# A nanobody against a NIPSNAP domain-containing protein

The surface covered by this nanobody combined helices with neighbouring strands, and mixed charged side chains with aromatic and aliphatic ones. It belonged to a NIPSNAP domain-containing protein from a Chloroflexota bacterium, and the sequence used may represent a single domain. All structures and binding outcomes described here were computed, not measured.

Target sequence: MITELRRYRIRPGSMESWLAFFAEAARENERHGIRVEYAGVDTETGTFVWLRSFTDEADRVRRKAAFYGSDWWLEREAFAMDHVVEYDVTFLDAAFVSRGGPVEAAPWPASGAPAGSNPDGPPDGWVRSSRATFVRSRSGTEES

Starting nanobody: EVQLVESGGGLVQAGGSLRLSCVASGILSNLKWAAWYRQPPGNERDWVATIDGNLVVDADSVKGRFTVSRDNAKNTLYLQMNSLEPEDTATYYCWDESNMIWGQGTLVTVSS

Here is the predicted structure of the unmutated complex.
């Protein structure tokens, strides 16, 4: 299993719009067989952090090629990238994997679908993995 | 700012060869994770081949005929196309995943 750690610095004032878009983008990644493992926000820096995983390197190339070449993405690319000031990608191999993590994660998005979102909104199939999945908690960090 | 410029397209006879180039410019351009796509007239964009560090992966439709390579010193991605067929007629696009940008495309026309 190959995991991409992606960190996006979101243009100030655009995080809410980005999160609404990302809910759709996460579902579209999953329609292409790309599992979205986690997404979170560092409110102090305006940084959006997310993880997606693939079976192996060939799977990663094929799935990403299908996604980024799709009409769905091509039609939305300009909108999406307007939110992102800079980003970086790190490839991870799993070192530790835990079942459900140290705290049981809420469904993604945590509070249900935004009003007016796609009727297929946050995936009904978006569930806490029964497989061990390491999820870093931001315990002790004040909400902004 | 990062820009990608494709070149090397043109008209070629079936069975012929072409070499496409994609030059990346800009402060953060490196083509470390880059790909070739093509869009046949009136059709959707199709993946052709990807280079990802040392890994090269090709679409089945071009396997054995097209070769992707990268020249790090020139910051250039290449697509060597051999045994061209009329079905290879398309606009060829370079894509840089590192910056999530497309080039303008270069037209390849393969005549029978």
């Amino acid at each position: 299993m190959i995991t991409e750690l992606r960190r996006y610095r979101i243009r100030p004032g655009s995080m809410e719009s980005w999160l609404a878009f990302f809910a759709e983008a996460a579902r579209e990644n999953e329609r292409h067989g790309i599992r979205v493992e986690y997404a979170g926000v560092d409110t102090e820096t305006g940084t959006f952090v997310w993880l997606r995983s693939f079976t192996d390197e060939a799977d990663r190339v094929r799935r990403k090629a299908a996604f980024y070449g799709s009409d769905w993405w091509l039609e939305r690319e300009a909108f999406a990238m307007d939110h992102v000031v800079e980003y970086d990608v790190t490839f991870l191999d799993a070192a530790f994997v835990s079942r459900g993590g140290p705290v049981e994660a809420a469904p993604w998005p945590a509070s249900g679908a935004p009003a007016g979102s796609n009727p297929d909104g946050p995936p009904d199939g978006w569930v806490r993995s029964s497989r061990a999945t390491f999820v870093r908690s931001r315990s002790g960090t004040e909400e902004s | 700012e990062v820009q990608l410029v494709e070149s090397g397209g043109g008209l070629v006879q079936a069975g012929g060869s072409l070499r496409l180039s994609c030059v990346a410019s800009g402060i953060l351009s490196n083509l470390k994770w880059a790909a070739w796509y093509r869009q046949p007239p009136g059709n959707e964009r199709d993946w052709v081949a990807t280079i990802d560090g040392n890994l090269v992966v090709d679409a089945d439709s071009v396997k054995g005929r097209f070769t992707v390579s990268r020249d790090n010193a020139k910051n250039t991605l290449y697509l060597q196309m051999n045994s061209l067929e009329p079905e290879d007629t398309a606009t060829y696009y370079c894509w840089d995943e590192s910056n999530m940008i497309w080039g303008q495309g270069t037209l390849v026309t393969v005549s029978s």

Numbering runs sequentially along each chain and follows no antibody scheme. In the starting model, the binder's CDR2 and nearby framework lay against the target helix bearing E57, R60, V61 and A65, while CDR3 ran alongside the strand bearing Y87. Each candidate was made from the best design so far, the incumbent, and compared with it.

## D52->T and G53->D

The CDR2 swaps D52->T and G53->D together outperformed the starting design in silico. Binder D52 had formed a salt bridge with target R60, whereas T52 hydrogen-bonded to target E57. Position 53 made no steady contact before or after. Binder N54 also gained a hydrogen bond and packing with E57, and binder E97 took up a salt bridge with R60, although binder W47 lost touch with target R62.

Removing an acid near E57 may have helped, but neither swap was tested alone. Both were carried forward.

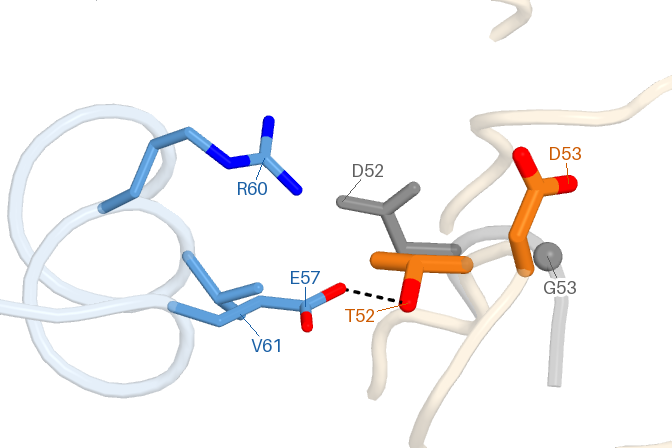
D52->T and G53->D near target E57, R60 and V61, with old side chains in gray, new ones in orange and target residues in blue. Here and below, any dashes link polar atoms that lie close in one sampled model; some don't hold up in repeat predictions, and the text doesn't count them.

## T50->R and N99->Y

Pairing T50->R in CDR2 with N99->Y in CDR3 gave a candidate that underperformed badly in silico. Binder T50 had rested against target V61, and binder N99 had only grazed target Y87. The candidate could not be placed reliably, so its contacts were unknown. A long, charged arginine might fit poorly against valine, but the loss could not be assigned to either swap. The incumbent stayed.

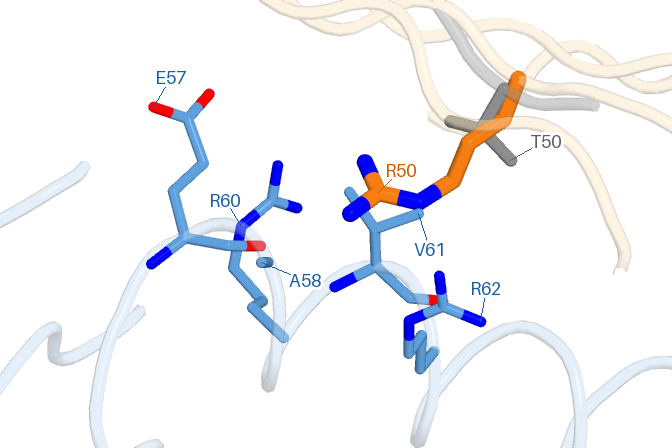
T50->R, laid onto the earlier design's pose, near target E57, R60, V61 and R62.

## L55->F and N99->K

With L55->F in CDR2 and N99->K in CDR3, the candidate underperformed the incumbent in silico. Binder L55 had leaned on target E57, and phenylalanine extended that contact to A58 and V61. K99 made a backbone hydrogen bond to target Y87, while binder V57 lost contact with target R62. Broader contact thus did not ensure better predicted binding, and both swaps were dropped.

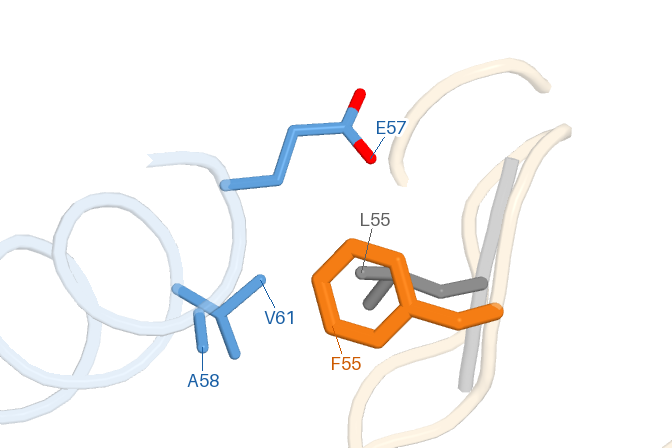
L55->F beside target E57, A58 and V61.

## W33->F

The CDR1 swap W33->F outperformed the incumbent in silico. Both rings lay against target R60 and F91, and binder Y37 gained contact with target A65. The smaller ring may have let the framework settle closer while preserving the aromatic contact. F33 was carried forward.

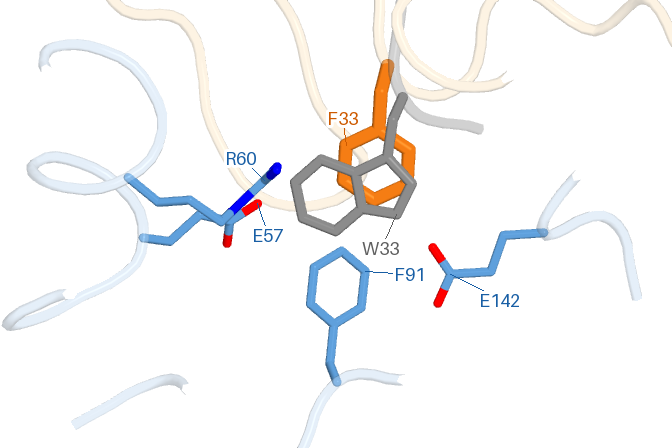
W33->F with target E57, R60, F91 and E142.

## F33->A

Shrinking the same position further, F33->A, underperformed in silico. Alanine kept neither of phenylalanine's contacts with target R60 and F91. Taken with the tryptophan result, this suggested a site that favored a ring of moderate size. F33 remained.

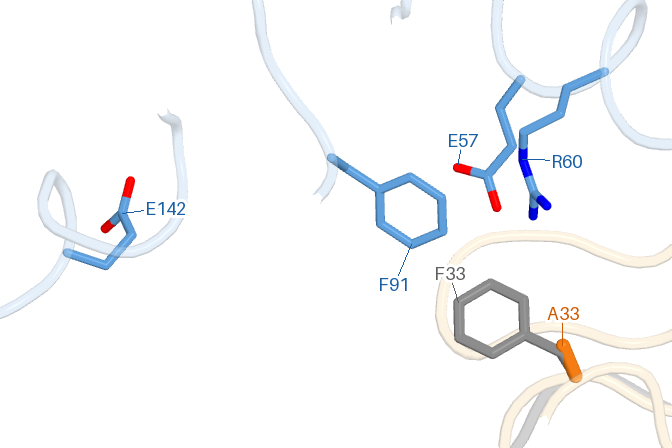
F33->A with target E57, R60, F91 and E142.

## E97->L

In CDR3, E97->L underperformed by a wide margin in silico. Binder E97 had formed salt bridges with target R60 and K64, despite lying near the like-charged target E4. The leucine candidate had no dependable predicted placement. Losing the acid that paired with those basic residues was a plausible cause, and E97 was retained.

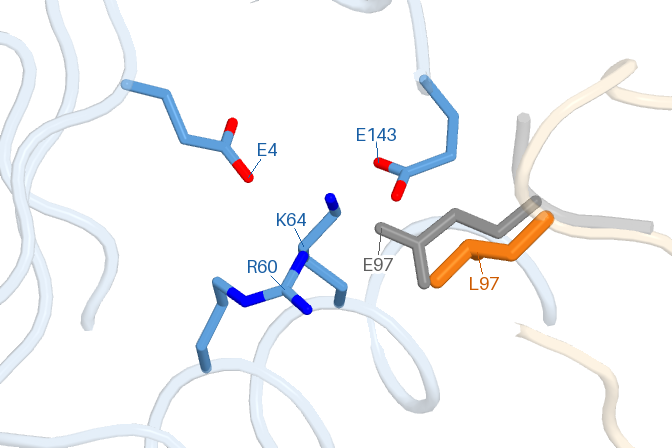
E97->L near target E4, R60, K64 and E143.

## M100->I

The CDR3 swap M100->I fell far short of the incumbent in silico. Binder M100 had nestled among target Y68, W73, M81 and Y87. Isoleucine kept only M81 and Y87, and the binder shifted. Both residues are hydrophobic, but the shorter, beta-branched isoleucine probably could not reach across this cluster as flexible methionine did. M100 stayed.

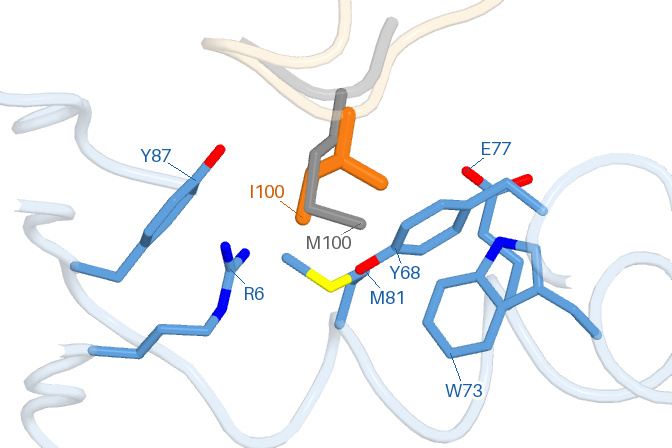
M100->I among target Y68, W73, M81 and Y87.

## N54->R

A candidate carrying N54->R in CDR2 outperformed the incumbent in silico. Binder N54 had hydrogen-bonded to target E57, whereas R54 lay against R131 in a target loop. Binder F33 also gained contact with R131, and binder D53 formed a salt bridge with it.

Neighbouring arginines carry like charges, but their flat guanidinium groups can stack, especially with an acid nearby. The benefit may therefore have come from this whole arrangement. R54 was carried forward.

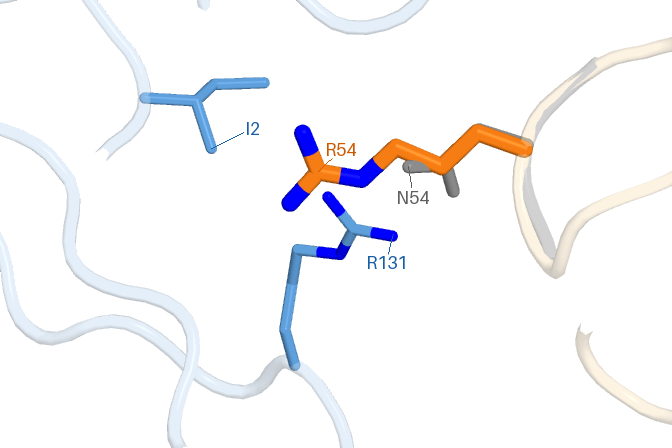
N54->R near target I2 and R131, with the old binder laid onto the new pose.

## V57->L

The CDR2 swap V57->L roughly matched the incumbent in silico. Binder V57 had touched target V61 and R62, and leucine added A58. However, the binder shifted, its F33 and D53 lost target R131, and its W47 lost target R62. Gains and losses may have cancelled, so losing these R131 contacts was not necessarily costly. V57 was kept.

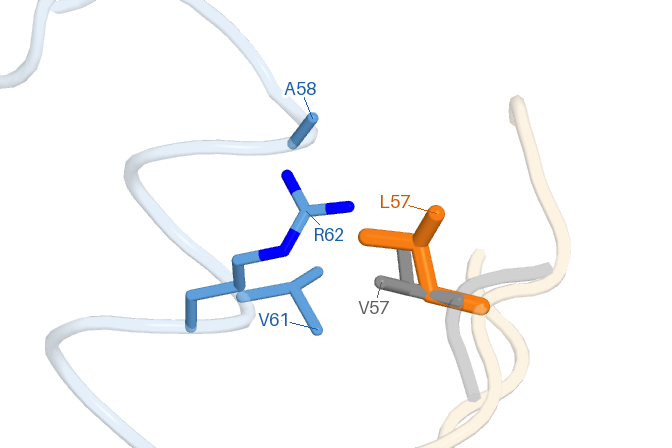
V57->L against target A58, V61 and R62.

## S98->K

S98->K, in CDR3, underperformed sharply in silico. Like serine, lysine made a backbone hydrogen bond to target Y87, and binder M100 gained one too. Farther away, binder F33 and D53 lost target R131, and binder R54 moved onto target E57. The local contacts did not explain the large drop, though a long, positive side chain may have suited the site poorly. The swap was dropped.

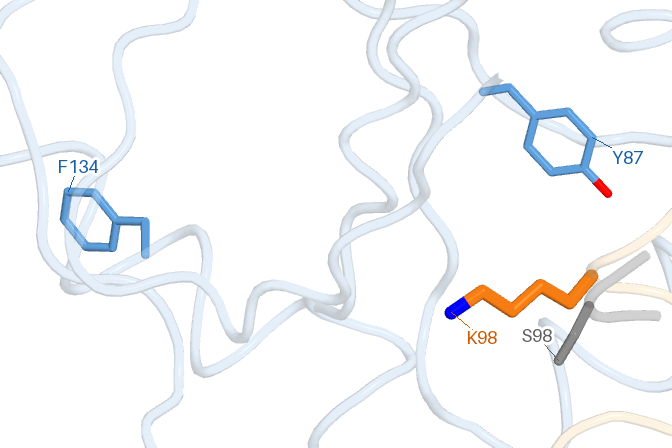
S98->K near target Y87 and F134.

## D53->L

Replacing the CDR2 acid with a hydrophobic residue, D53->L, greatly underperformed in silico. Binder D53 had paired with target R131 while sitting near the like-charged target E57. Leucine made no steady contact, binder F33 and R54 both left R131, and R54 settled against E57. The acid had probably helped hold the arginines together, and it stayed.

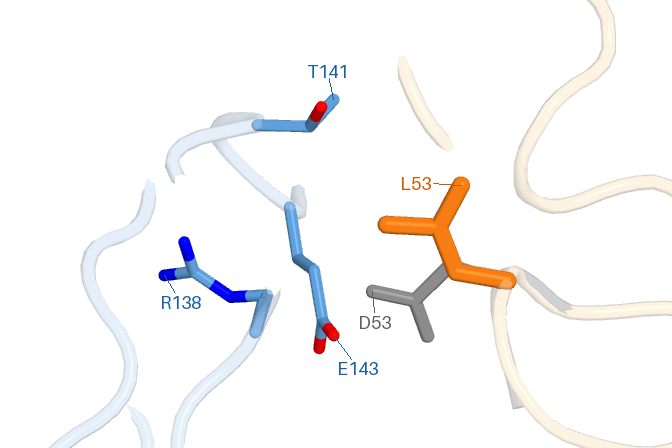
D53->L near target R138, T141 and E143, with the old binder laid onto the new pose.

## I101->Q

The incumbent outperformed the CDR3 swap I101->Q in silico. Binder I101 had only brushed target R136, and glutamine made no steady contact. Binder K63 also moved away from the like-charged target R62. These small changes did not account for the decline. I101 remained.

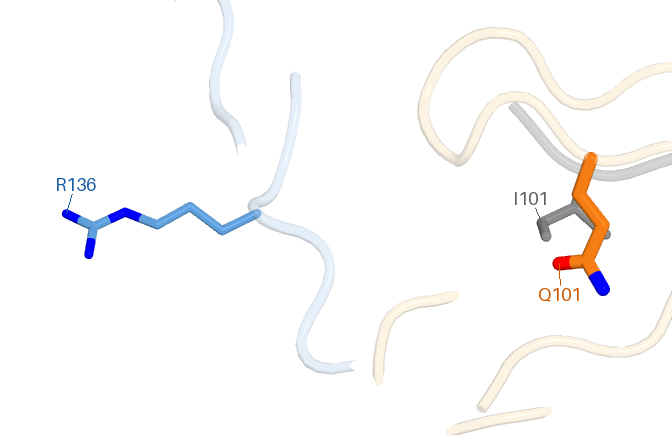
I101->Q near target R136.

## D53->Y

An aromatic residue in CDR2, D53->Y, underperformed heavily in silico. Tyrosine lost the salt bridge to target R131 and found no steady partner. The binder shifted, its F33 and R54 left R131, and R54 met target E57. As with leucine, added bulk apparently could not replace the charge, so D53 was retained.

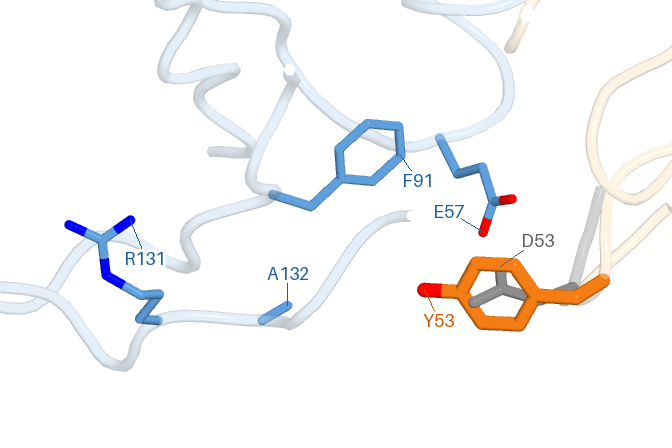
D53->Y with target E57, F91, R131 and A132.

## S98->R

S98->R in CDR3 also underperformed by a large margin in silico. Serine's backbone hydrogen bond to target Y87 gave way to a glancing contact. Binder F33 and D53 again lost target R131, and binder R54 met target E57. Since lysine had kept the hydrogen bond and still fared poorly, length or positive charge seemed the likelier shared problem. S98 stayed.

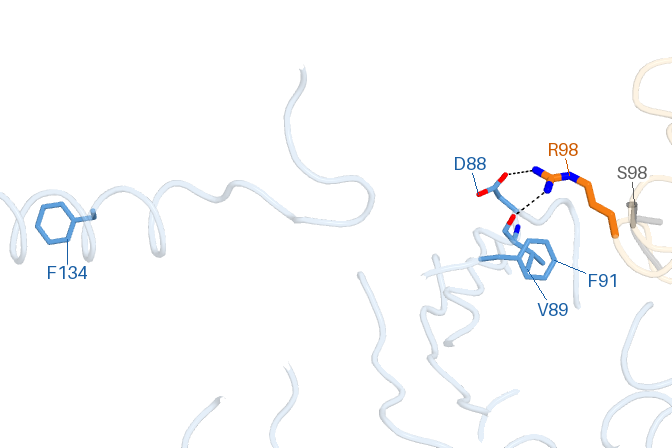
S98->R near target D88, V89, F91 and F134.

## V57->D and E97->W

Combining V57->D in CDR2 with E97->W in CDR3 produced a candidate that severely underperformed in silico. Binder D57 traded valine's packing for a salt bridge with target R62. Binder W97 lay against target R60, V61 and K64 but could not form glutamate's salt bridges. Binder F33 and D53 also lost target R131. The result agreed with E97->L in suggesting a need for the acid, although V57->D could have contributed. Neither swap was kept.

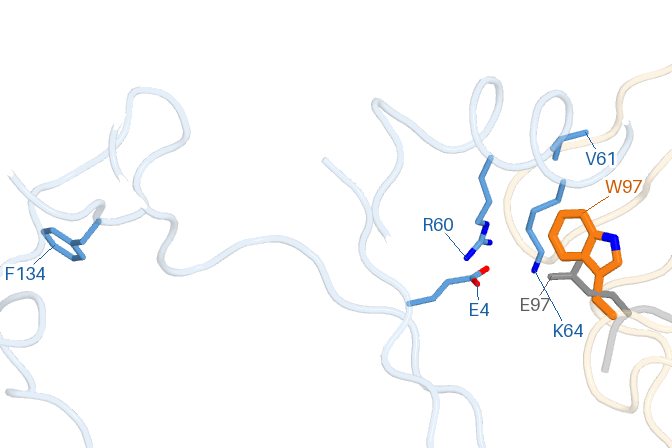
E97->W among target E4, R60, V61, K64 and F134.

## D53->H

The polar CDR2 replacement D53->H underperformed markedly in silico, falling far behind the incumbent. Histidine only skimmed target E57, the salt bridge to target R131 disappeared, and binder F33 and R54 lost R131 as well. Leucine, tyrosine and histidine were all larger than aspartate and lacked its negative charge, which suggested that a compact acid suited this position. D53 remained.

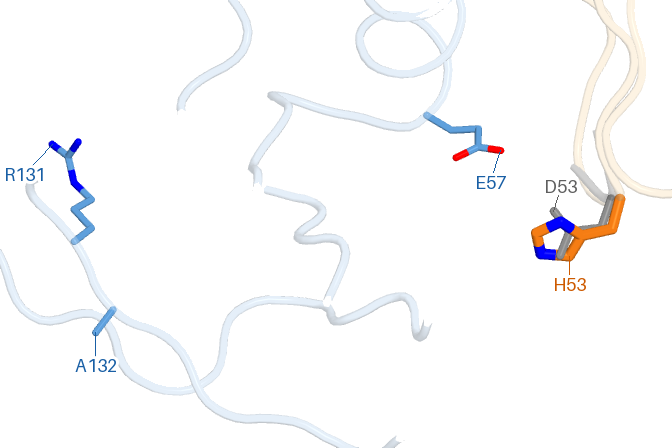
D53->H near target E57, R131 and A132.

## N99->Y

On its own, the CDR3 swap N99->Y underperformed steeply in silico. In this incumbent, binder N99 lay against target R136 and made a backbone hydrogen bond to it. Tyrosine lost both and merely grazed target Y87. Binder E97 gained a salt bridge with target R6, but binder F33 and D53 lost target R131.

The ring may have been too bulky here. This swap could also have contributed to the earlier decline with T50->R, though the background differed. N99 stayed.

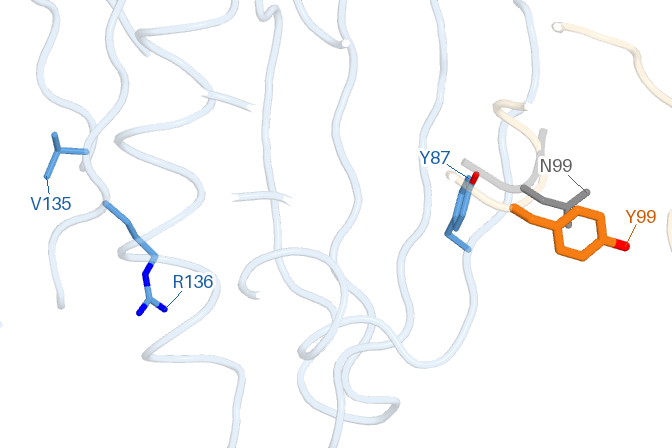
N99->Y near target Y87, V135 and R136.

## The best design

The best design was the N54->R candidate, which also carried W33->F, D52->T and G53->D. It far outperformed the starting nanobody in silico, and its interface was predicted with confidence.

Final nanobody: EVQLVESGGGLVQAGGSLRLSCVASGILSNLKFAAWYRQPPGNERDWVATITDRLVVDADSVKGRFTVSRDNAKNTLYLQMNSLEPEDTATYYCWDESNMIWGQGTLVTVSS

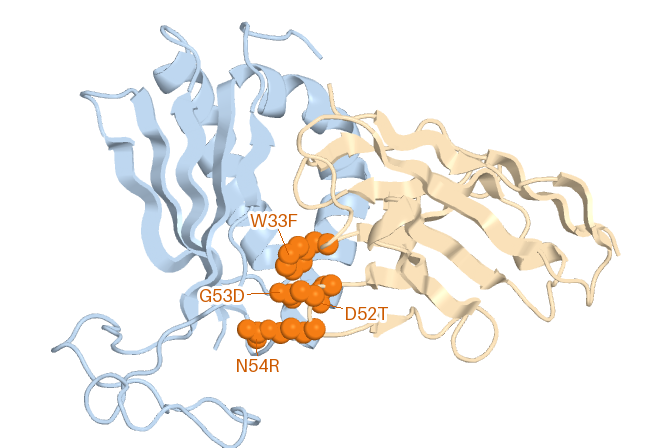
The whole final complex, with the target in pale blue, the binder in pale orange and side chains that differ from the start as orange spheres.

## What this target wanted from a binder

In CDR3, the predictions favored a long, flexible hydrophobic residue, M100, among target Y68, W73, M81 and Y87, and an acid, E97, facing target R60 and K64. Compact, polar S98 and N99 made backbone hydrogen bonds to target Y87 and R136, respectively.

In CDR1 and CDR2, they favored F33 against target R60 and F91, T52 beside target E57, and the pair D53 and R54 at target R131. Binder position 57 accepted valine or leucine against target V61 and R62. Binder Y37, W47, W95 and W102 added aromatic contacts along the target's helices, but were never varied.

The predictions disfavored removing the acids at binder positions 53 and 97 or the ring at 33. They also argued against long basic residues at 98, tyrosine at 99, isoleucine at 100 and glutamine at 101.